Scientist: The target is the ribonuclease P protein component: MLPGPRRLKRPSDFGTTVRRGSRAATPTVVVHVGRSNLQDPPEFTRVGFVVSKKVGNAVTRNRVKRRLRHLASDLASPFVTDVVVRALPAAASEPQRLGDDLRDAWSRAFTKAASC

The starting design is a 66-residue minibinder: SREIKNEIRSVLSAIDDKARSAVSKRYLQYLIQMFENAESYEDLEPTLFTAYWMLNRLYDGDDDEQ

Modelled complex:
Amino acid sequence: MLPGPRRLKRPSDFGTTVRRGSRAATPTVVVHVGRSNLQDPPEFTRVGFVVSKKVGNAVTRNRVKRRLRHLASDLASPFVTDVVVRALPAAASEPQRLGDDLRDAWSRAFTKAASC
Amino acid sequence: SREIKNEIRSVLSAIDDKARSAVSKRYLQYLIQMFENAESYEDLEPTLFTAYWMLNRLYDGDDDEQ
């Protein structure tokens, strides 16, 4: 379990995780997990959250982002890497599904990334 | 497609309007290069998501920093 997610800050780290990471999708979120053997690994797993304008207005997007950040804080990171969590429109309309969906996508994406 | 490229251009323009520091301007240049290097639809989606992520941080005043 992360003591608290460290946040992604650089676009290059974010972009690499999305483009080259292992992906798992659910109806409410998509999770991308970076490689298990990054060449310049961070000290702790870093997490970035993205909520596009298709999800809702600024208030809604901020609420979804806060909820996902809270839910992710309880998830174990089997190895240190970068993670991107991307909300889909259903994250706002069906918030009761977020916890289970995030756990599912997170677990599947890490399993895929470990086998790379 | 032409629609996703137009959306990327729109988001990059919004970032340009908001980016004030040398760091954020350097990050914008990285995004522009990422967009210009995109050869297929599969490259364009990561570019779009990265651009939205950066815009969200600039626009919404997200103070979650290291």

The structures and binding effects discussed here may be plausible, but all are computed rather than measured.

What happens when the first candidate makes the binder mutations Y52->W and D64->E?

Colleague: Y52 rests against target S52 and K53, while D64 grazes target R7 and R69. This candidate is predicted to bind more weakly than the start, which remains the parent. It has no reliable pose, so contacts cannot explain the loss.

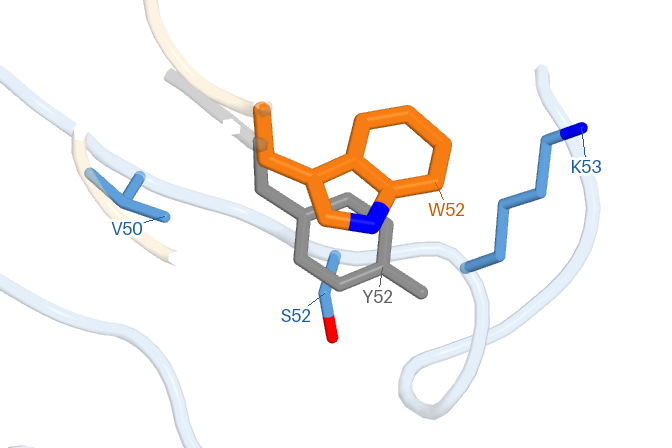
Y52->W beside target V50, S52 and K53, with the old side chain gray, the new one orange and target residues blue. Throughout, dashed lines are the polar contacts of just the one model drawn; a bond that most other predictions lack is treated as absent in the text.

Scientist: What about L31->F with W53->I?

Colleague: L31 only brushes target P11, but W53, on the binder's third helix, lies against target L8, K9, R10, P11, F14 and V50. Predicted binding is much weaker. The pose is uncertain, though isoleucine may be too small to replace an aromatic ring here.

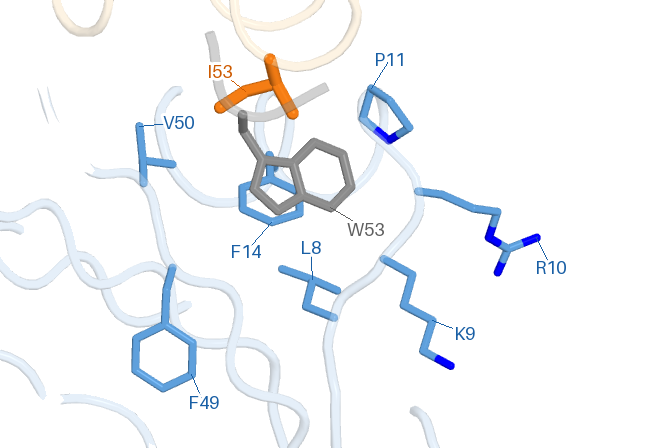
W53->I among target L8, K9, R10, P11, F14 and V50.

Scientist: And F49->E with E65->Y?

Colleague: Binder F49 leans on target R86, and E65, in the binder's tail, on target K9. The pair is predicted to be strongly deleterious, with no dependable pose. Position 49 may need a nonpolar side chain, but either mutation could be responsible.

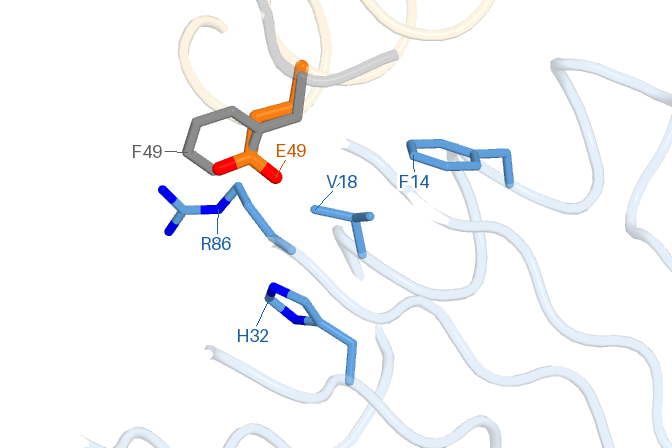
Binder F49->E near target F14, V18, H32 and R86.

Scientist: How do Y30->I and D60->L fare?

Colleague: Y30, on the second helix, contacts target P11 and S12, and D60 just reaches target K65. The candidate is predicted to bind much more weakly. Its placement is unresolved, although losing an acid near so basic a surface could contribute.

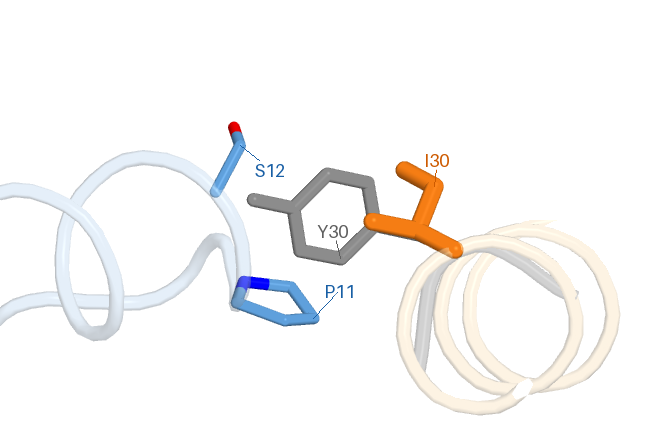
Y30->I near target P11 and S12, with the candidate overlaid on the parent's pose.

Scientist: Suppose D60->G comes with L55->S.

Colleague: D60 again starts at the edge of target K65, while L55 has no lasting target contact. Predicted binding is far weaker, and no convincing pose emerges. Glycine and serine both favor helices less than the residues they replace, so the third helix might be destabilized.

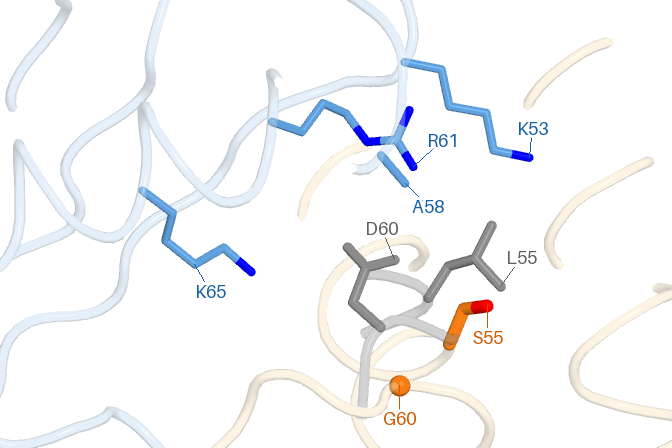
D60->G and L55->S with target K53, A58, R61 and K65.

Scientist: What of D60->E with Q66->G?

Colleague: Both old residues make only glancing contacts, D60 with target K65 and Q66 with target R7 and K9. The pair is predicted to be neutral, so the parent stays. E60 forms a salt bridge with target K65 and G66 still grazes target K9, so an added ion pair need not bring a net gain.

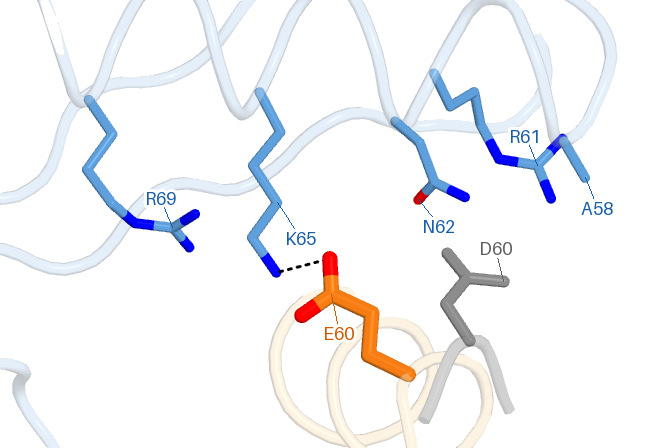
D60->E near target A58, R61, N62, K65 and R69.

Scientist: What do Y30->E and W53->F do?

Colleague: Y30 sits on target P11 and S12, and W53 spans target L8 through P11, plus F14 and V50. This candidate is predicted to bind much more tightly and becomes the parent. E30 makes a salt bridge with target R10 and a hydrogen bond to S12. F53 gives up target R10 and P11, keeps the rest and adds G48. The acid probably suits the basic loop, and the smaller ring may fit more snugly, but their contributions cannot be separated.

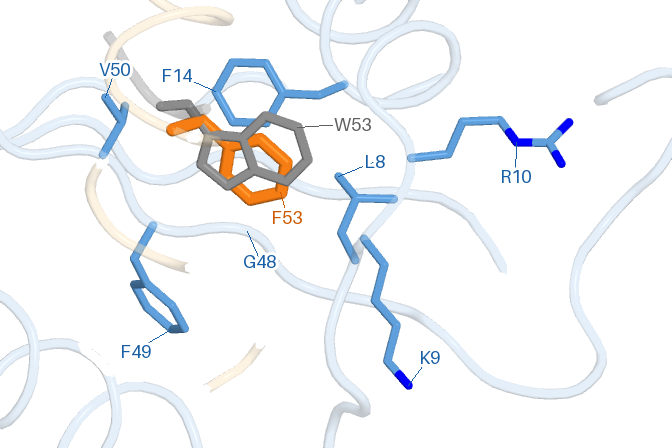
W53->F among target L8, K9, R10, F14, G48 and V50.

Scientist: On that parent, what about Y27->Q and R57->A?

Colleague: Y27 covers target R10 and P11, and R57 lies against target K9 despite their like charges. Predicted binding is much weaker. Q27 keeps only target P11, A57 merely skims target K65, and binder E30 loses its hydrogen bond. The lost packing seems to outweigh any relief of repulsion.

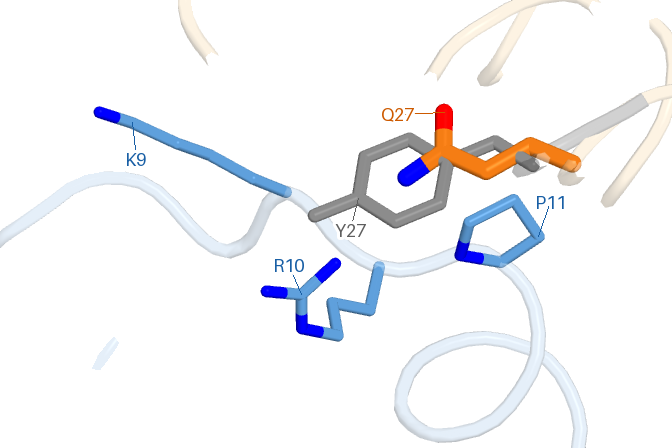
Y27->Q beside target K9, R10 and P11.

Scientist: And L31->I with F49->L?

Colleague: In this parent, L31 has no consistent target contact, and binder F49 touches target V18 and R86. The pair is predicted to be beneficial, and both mutations carry forward. I31 reaches target P11, while L49 meets target F14 and R86. Binder E7 also gains target K53, and binder Y59 gains target A58 and N62, suggesting that the whole binder settles a little differently.

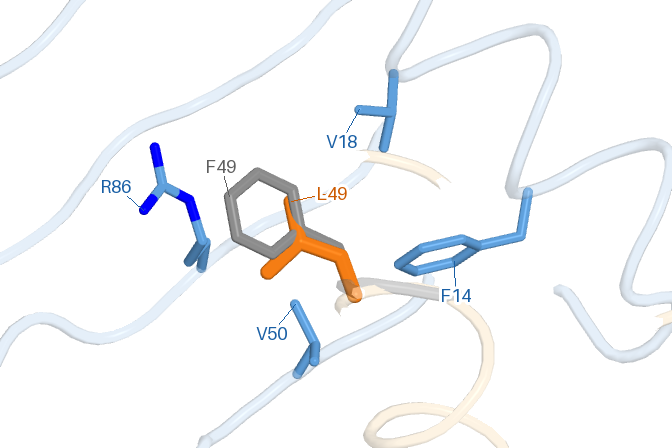
Binder F49->L near target F14, V18, V50 and R86.

Scientist: How does E30->L with E65->R compare?

Colleague: E30 pairs with target R10 and rests on P11, while E65 brushes target K9. The candidate is predicted to bind far more weakly. L30 holds no stable contact, and R65 puts positive charge near target R7. Removing two acids probably spoils the charge match with the target.

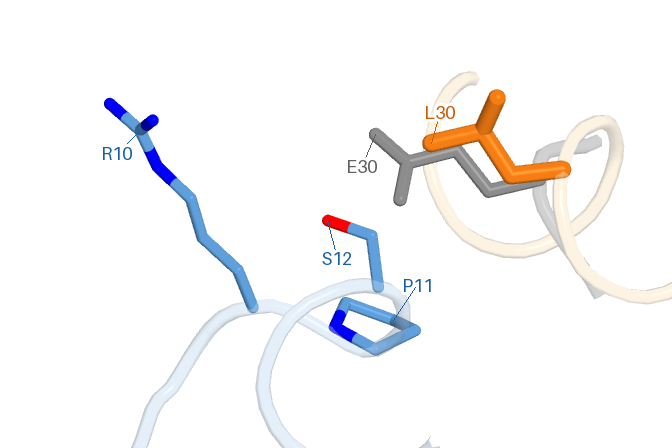
E30->L beside target R10, P11 and S12.

Scientist: What happens with L49->D and Y59->L?

Colleague: L49 contacts target F14 and R86, and Y59 contacts target A58 and N62. Predicted binding is weaker. D49 keeps target F14 and forms a salt bridge with R86, but L59 only grazes target K65, and binder P46 and F53 lose contacts. The bridge may not repay the cost of stripping water from aspartate.

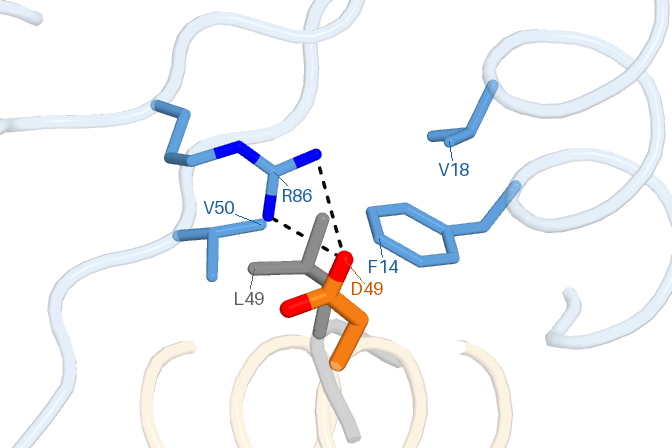
L49->D near target F14, V18, V50 and R86.

Scientist: And P46->I together with D62->E?

Colleague: P46 sits against target V18 and R19, while D62, in the tail, forms salt bridges with target R7, K65 and R69. Predicted binding is stronger, making this the new parent. I46 touches only target R19, which gains a salt bridge from binder E42. E62 keeps its bridges and also lies along target R7. Replacing proline may ease the helix, or glutamate's longer reach may help.

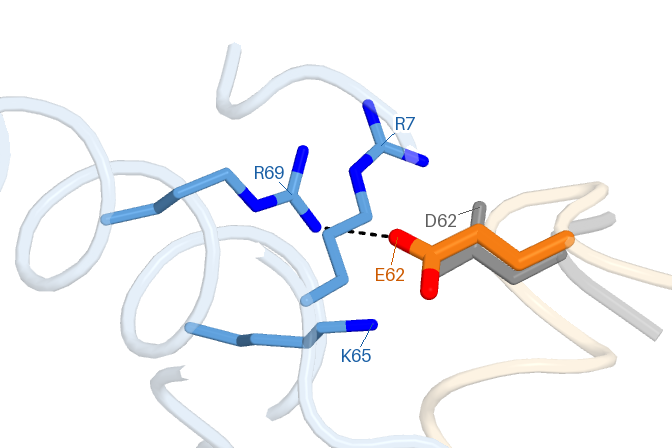
D62->E among target R7, K65 and R69.

Scientist: What if L49->D is paired with K5->Y?

Colleague: K5, on the first helix, has no persistent target contact, and L49 still meets target F14 and R86. The pair is predicted to be deleterious. Y5 finds no steady partner either, D49 again bridges to target R86, and binder E42 loses its bridge. Aspartate is the likelier cause, perhaps because charge sits poorly against target F14.

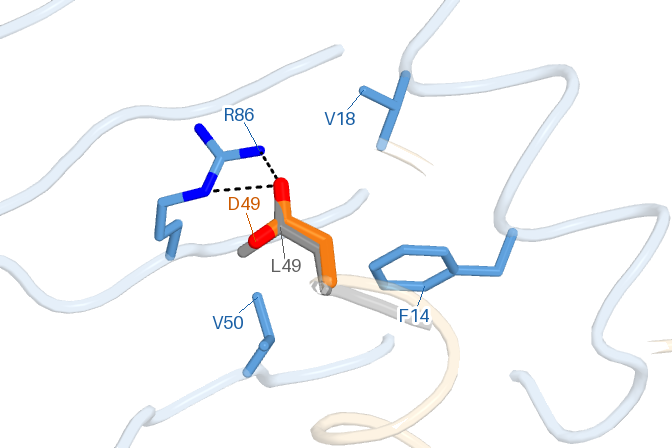
L49->D with target F14, V18, V50 and R86.

Scientist: How about L49->H and Y52->R?

Colleague: These replace the leucine on target F14 and R86 and the tyrosine on target S52 and K53. The candidate is predicted to bind much more weakly. H49 keeps leucine's partners, but R52 only skims target V50, and binder E7 no longer rests on target K53. That lysine may repel arginine where it accommodates a flat ring.

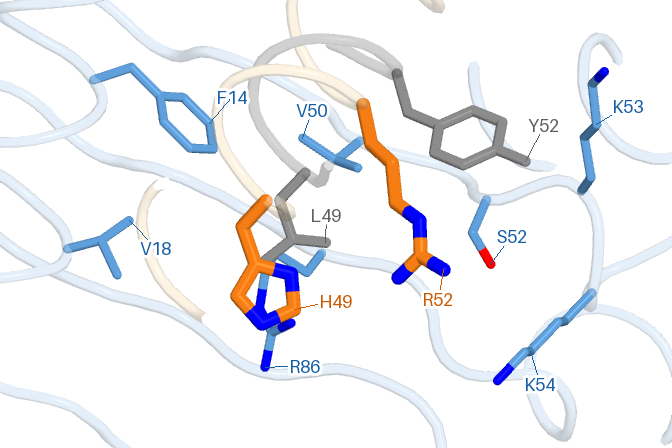
L49->H and Y52->R near target F14, V50, S52, K53 and R86.

Scientist: What follows from F53->V and Y59->E?

Colleague: F53 nestles among target L8, K9, F14, G48 and V50, and Y59 lies on target A58 and N62. Predicted binding is far weaker. V53 retains only target F14 and V50, while E59 trades tyrosine's contacts for a salt bridge with target R61. Valine probably underfills the site, as isoleucine may.

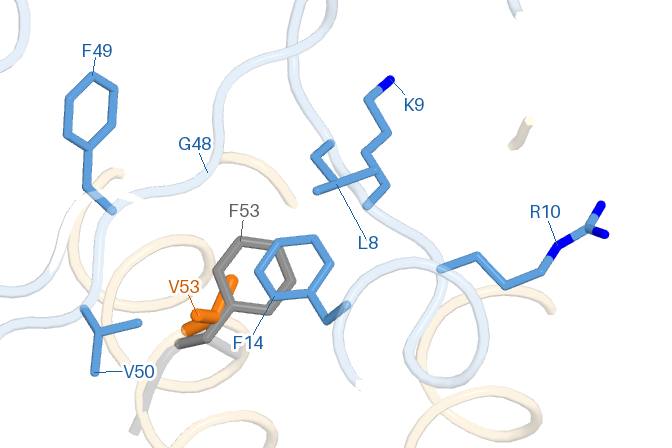
F53->V among target L8, K9, F14, G48 and V50.

Scientist: And E42->W with Y59->V?

Colleague: E42 bridges to target R19, and Y59 covers target A58 and N62. Predicted binding is about the same, and the parent is kept. W42 only brushes target V18 and R19, V59 has no regular partner, and binder D64 loses target K9. These contacts appear dispensable, which points toward position 53 as the previous candidate's main problem.

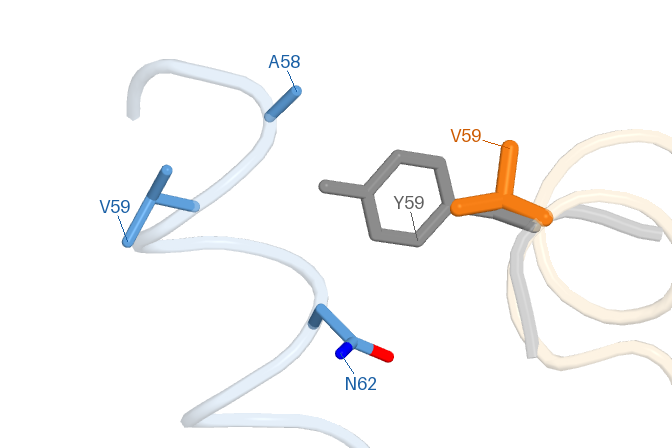
Binder Y59->V beside target A58, V59 and N62.

Scientist: What about I46->F combined with L49->D?

Colleague: I46 leans on target R19, and L49 on target F14 and R86. The combination is predicted to be strongly deleterious. F46 spreads over target G15, V18 and R19, and D49 bridges to target R86, yet binder E30, E42 and F53 each lose a contact. The bulky ring may shift the binder, compounding aspartate's likely cost.

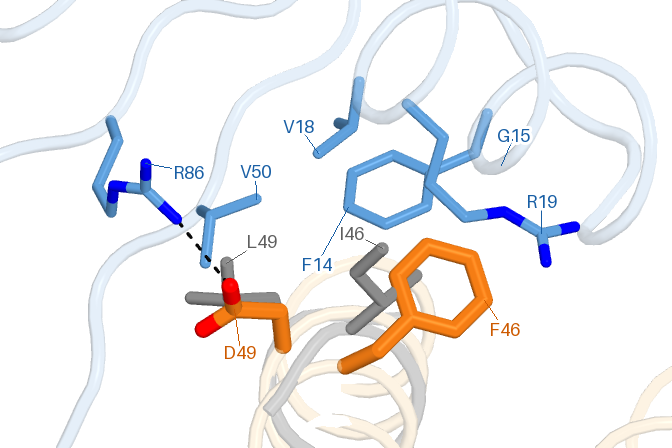
I46->F and L49->D near target F14, G15, V18, R19 and R86.

Scientist: How do L49->I and R57->W fare?

Colleague: L49 touches target F14 and R86, and R57 sits against the similarly charged target K9. This candidate is predicted to bind more weakly. I49 adds target V18 and W57 hydrogen-bonds to the backbone of target K9, but binder E7, E30 and E42 lose contacts with target K53, P11 and R19, respectively. The local gains may come at the expense of fit elsewhere.

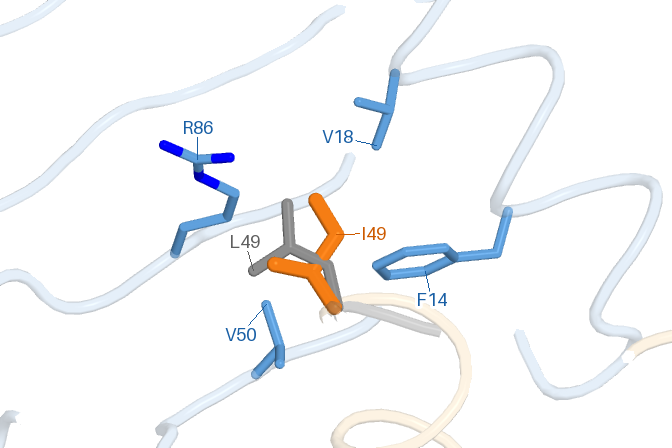
L49->I near target F14, V18, V50 and R86.

Scientist: Which design ranks highest overall?

Colleague: The one carrying Y30->E, L31->I, P46->I, F49->L, W53->F and D62->E. It has a confidently modelled interface and is predicted to bind much more tightly than the start.

Its sequence is: SREIKNEIRSVLSAIDDKARSAVSKRYLQEIIQMFENAESYEDLEITLLTAYFMLNRLYDGEDDEQ

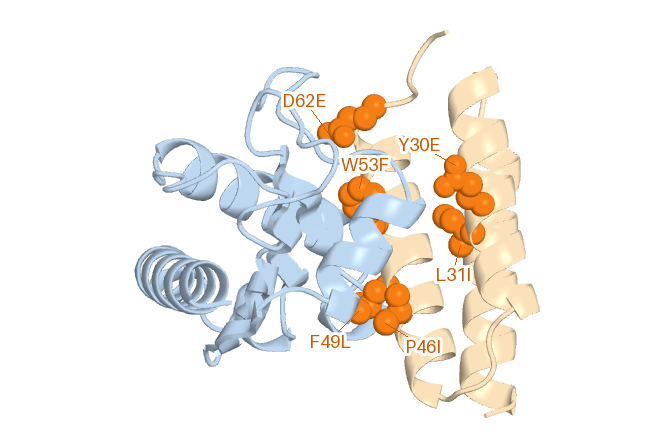
The whole final complex, with the target pale blue, the binder pale orange and side chains that differ from the start as orange spheres.

Scientist: So what does this target want from a binder?

Colleague: The predictions favor a nonpolar center flanked by acids, though paired mutations make each position's role an inference. At the center, they favor phenylalanine at binder position 53, against target L8, F14 and V50, and leucine at 49, against target F14 and R86. Around these, they favor keeping tyrosine at 27, over target R10 and P11, and at 52, over target S52 and K53, while isoleucine fits at 31 and 46. Glutamate suits position 30, near target R10, although that salt bridge is absent from the final model, and position 62, among target R7, K65 and R69. Binder positions 42 and 59 look more tolerant.

The predictions argue against small branched side chains at 53, acids at 49, arginine at 52 or 65, and removing the acid at 30 or 60. A new salt bridge or extra contact appears worthwhile only when the central packing stays intact.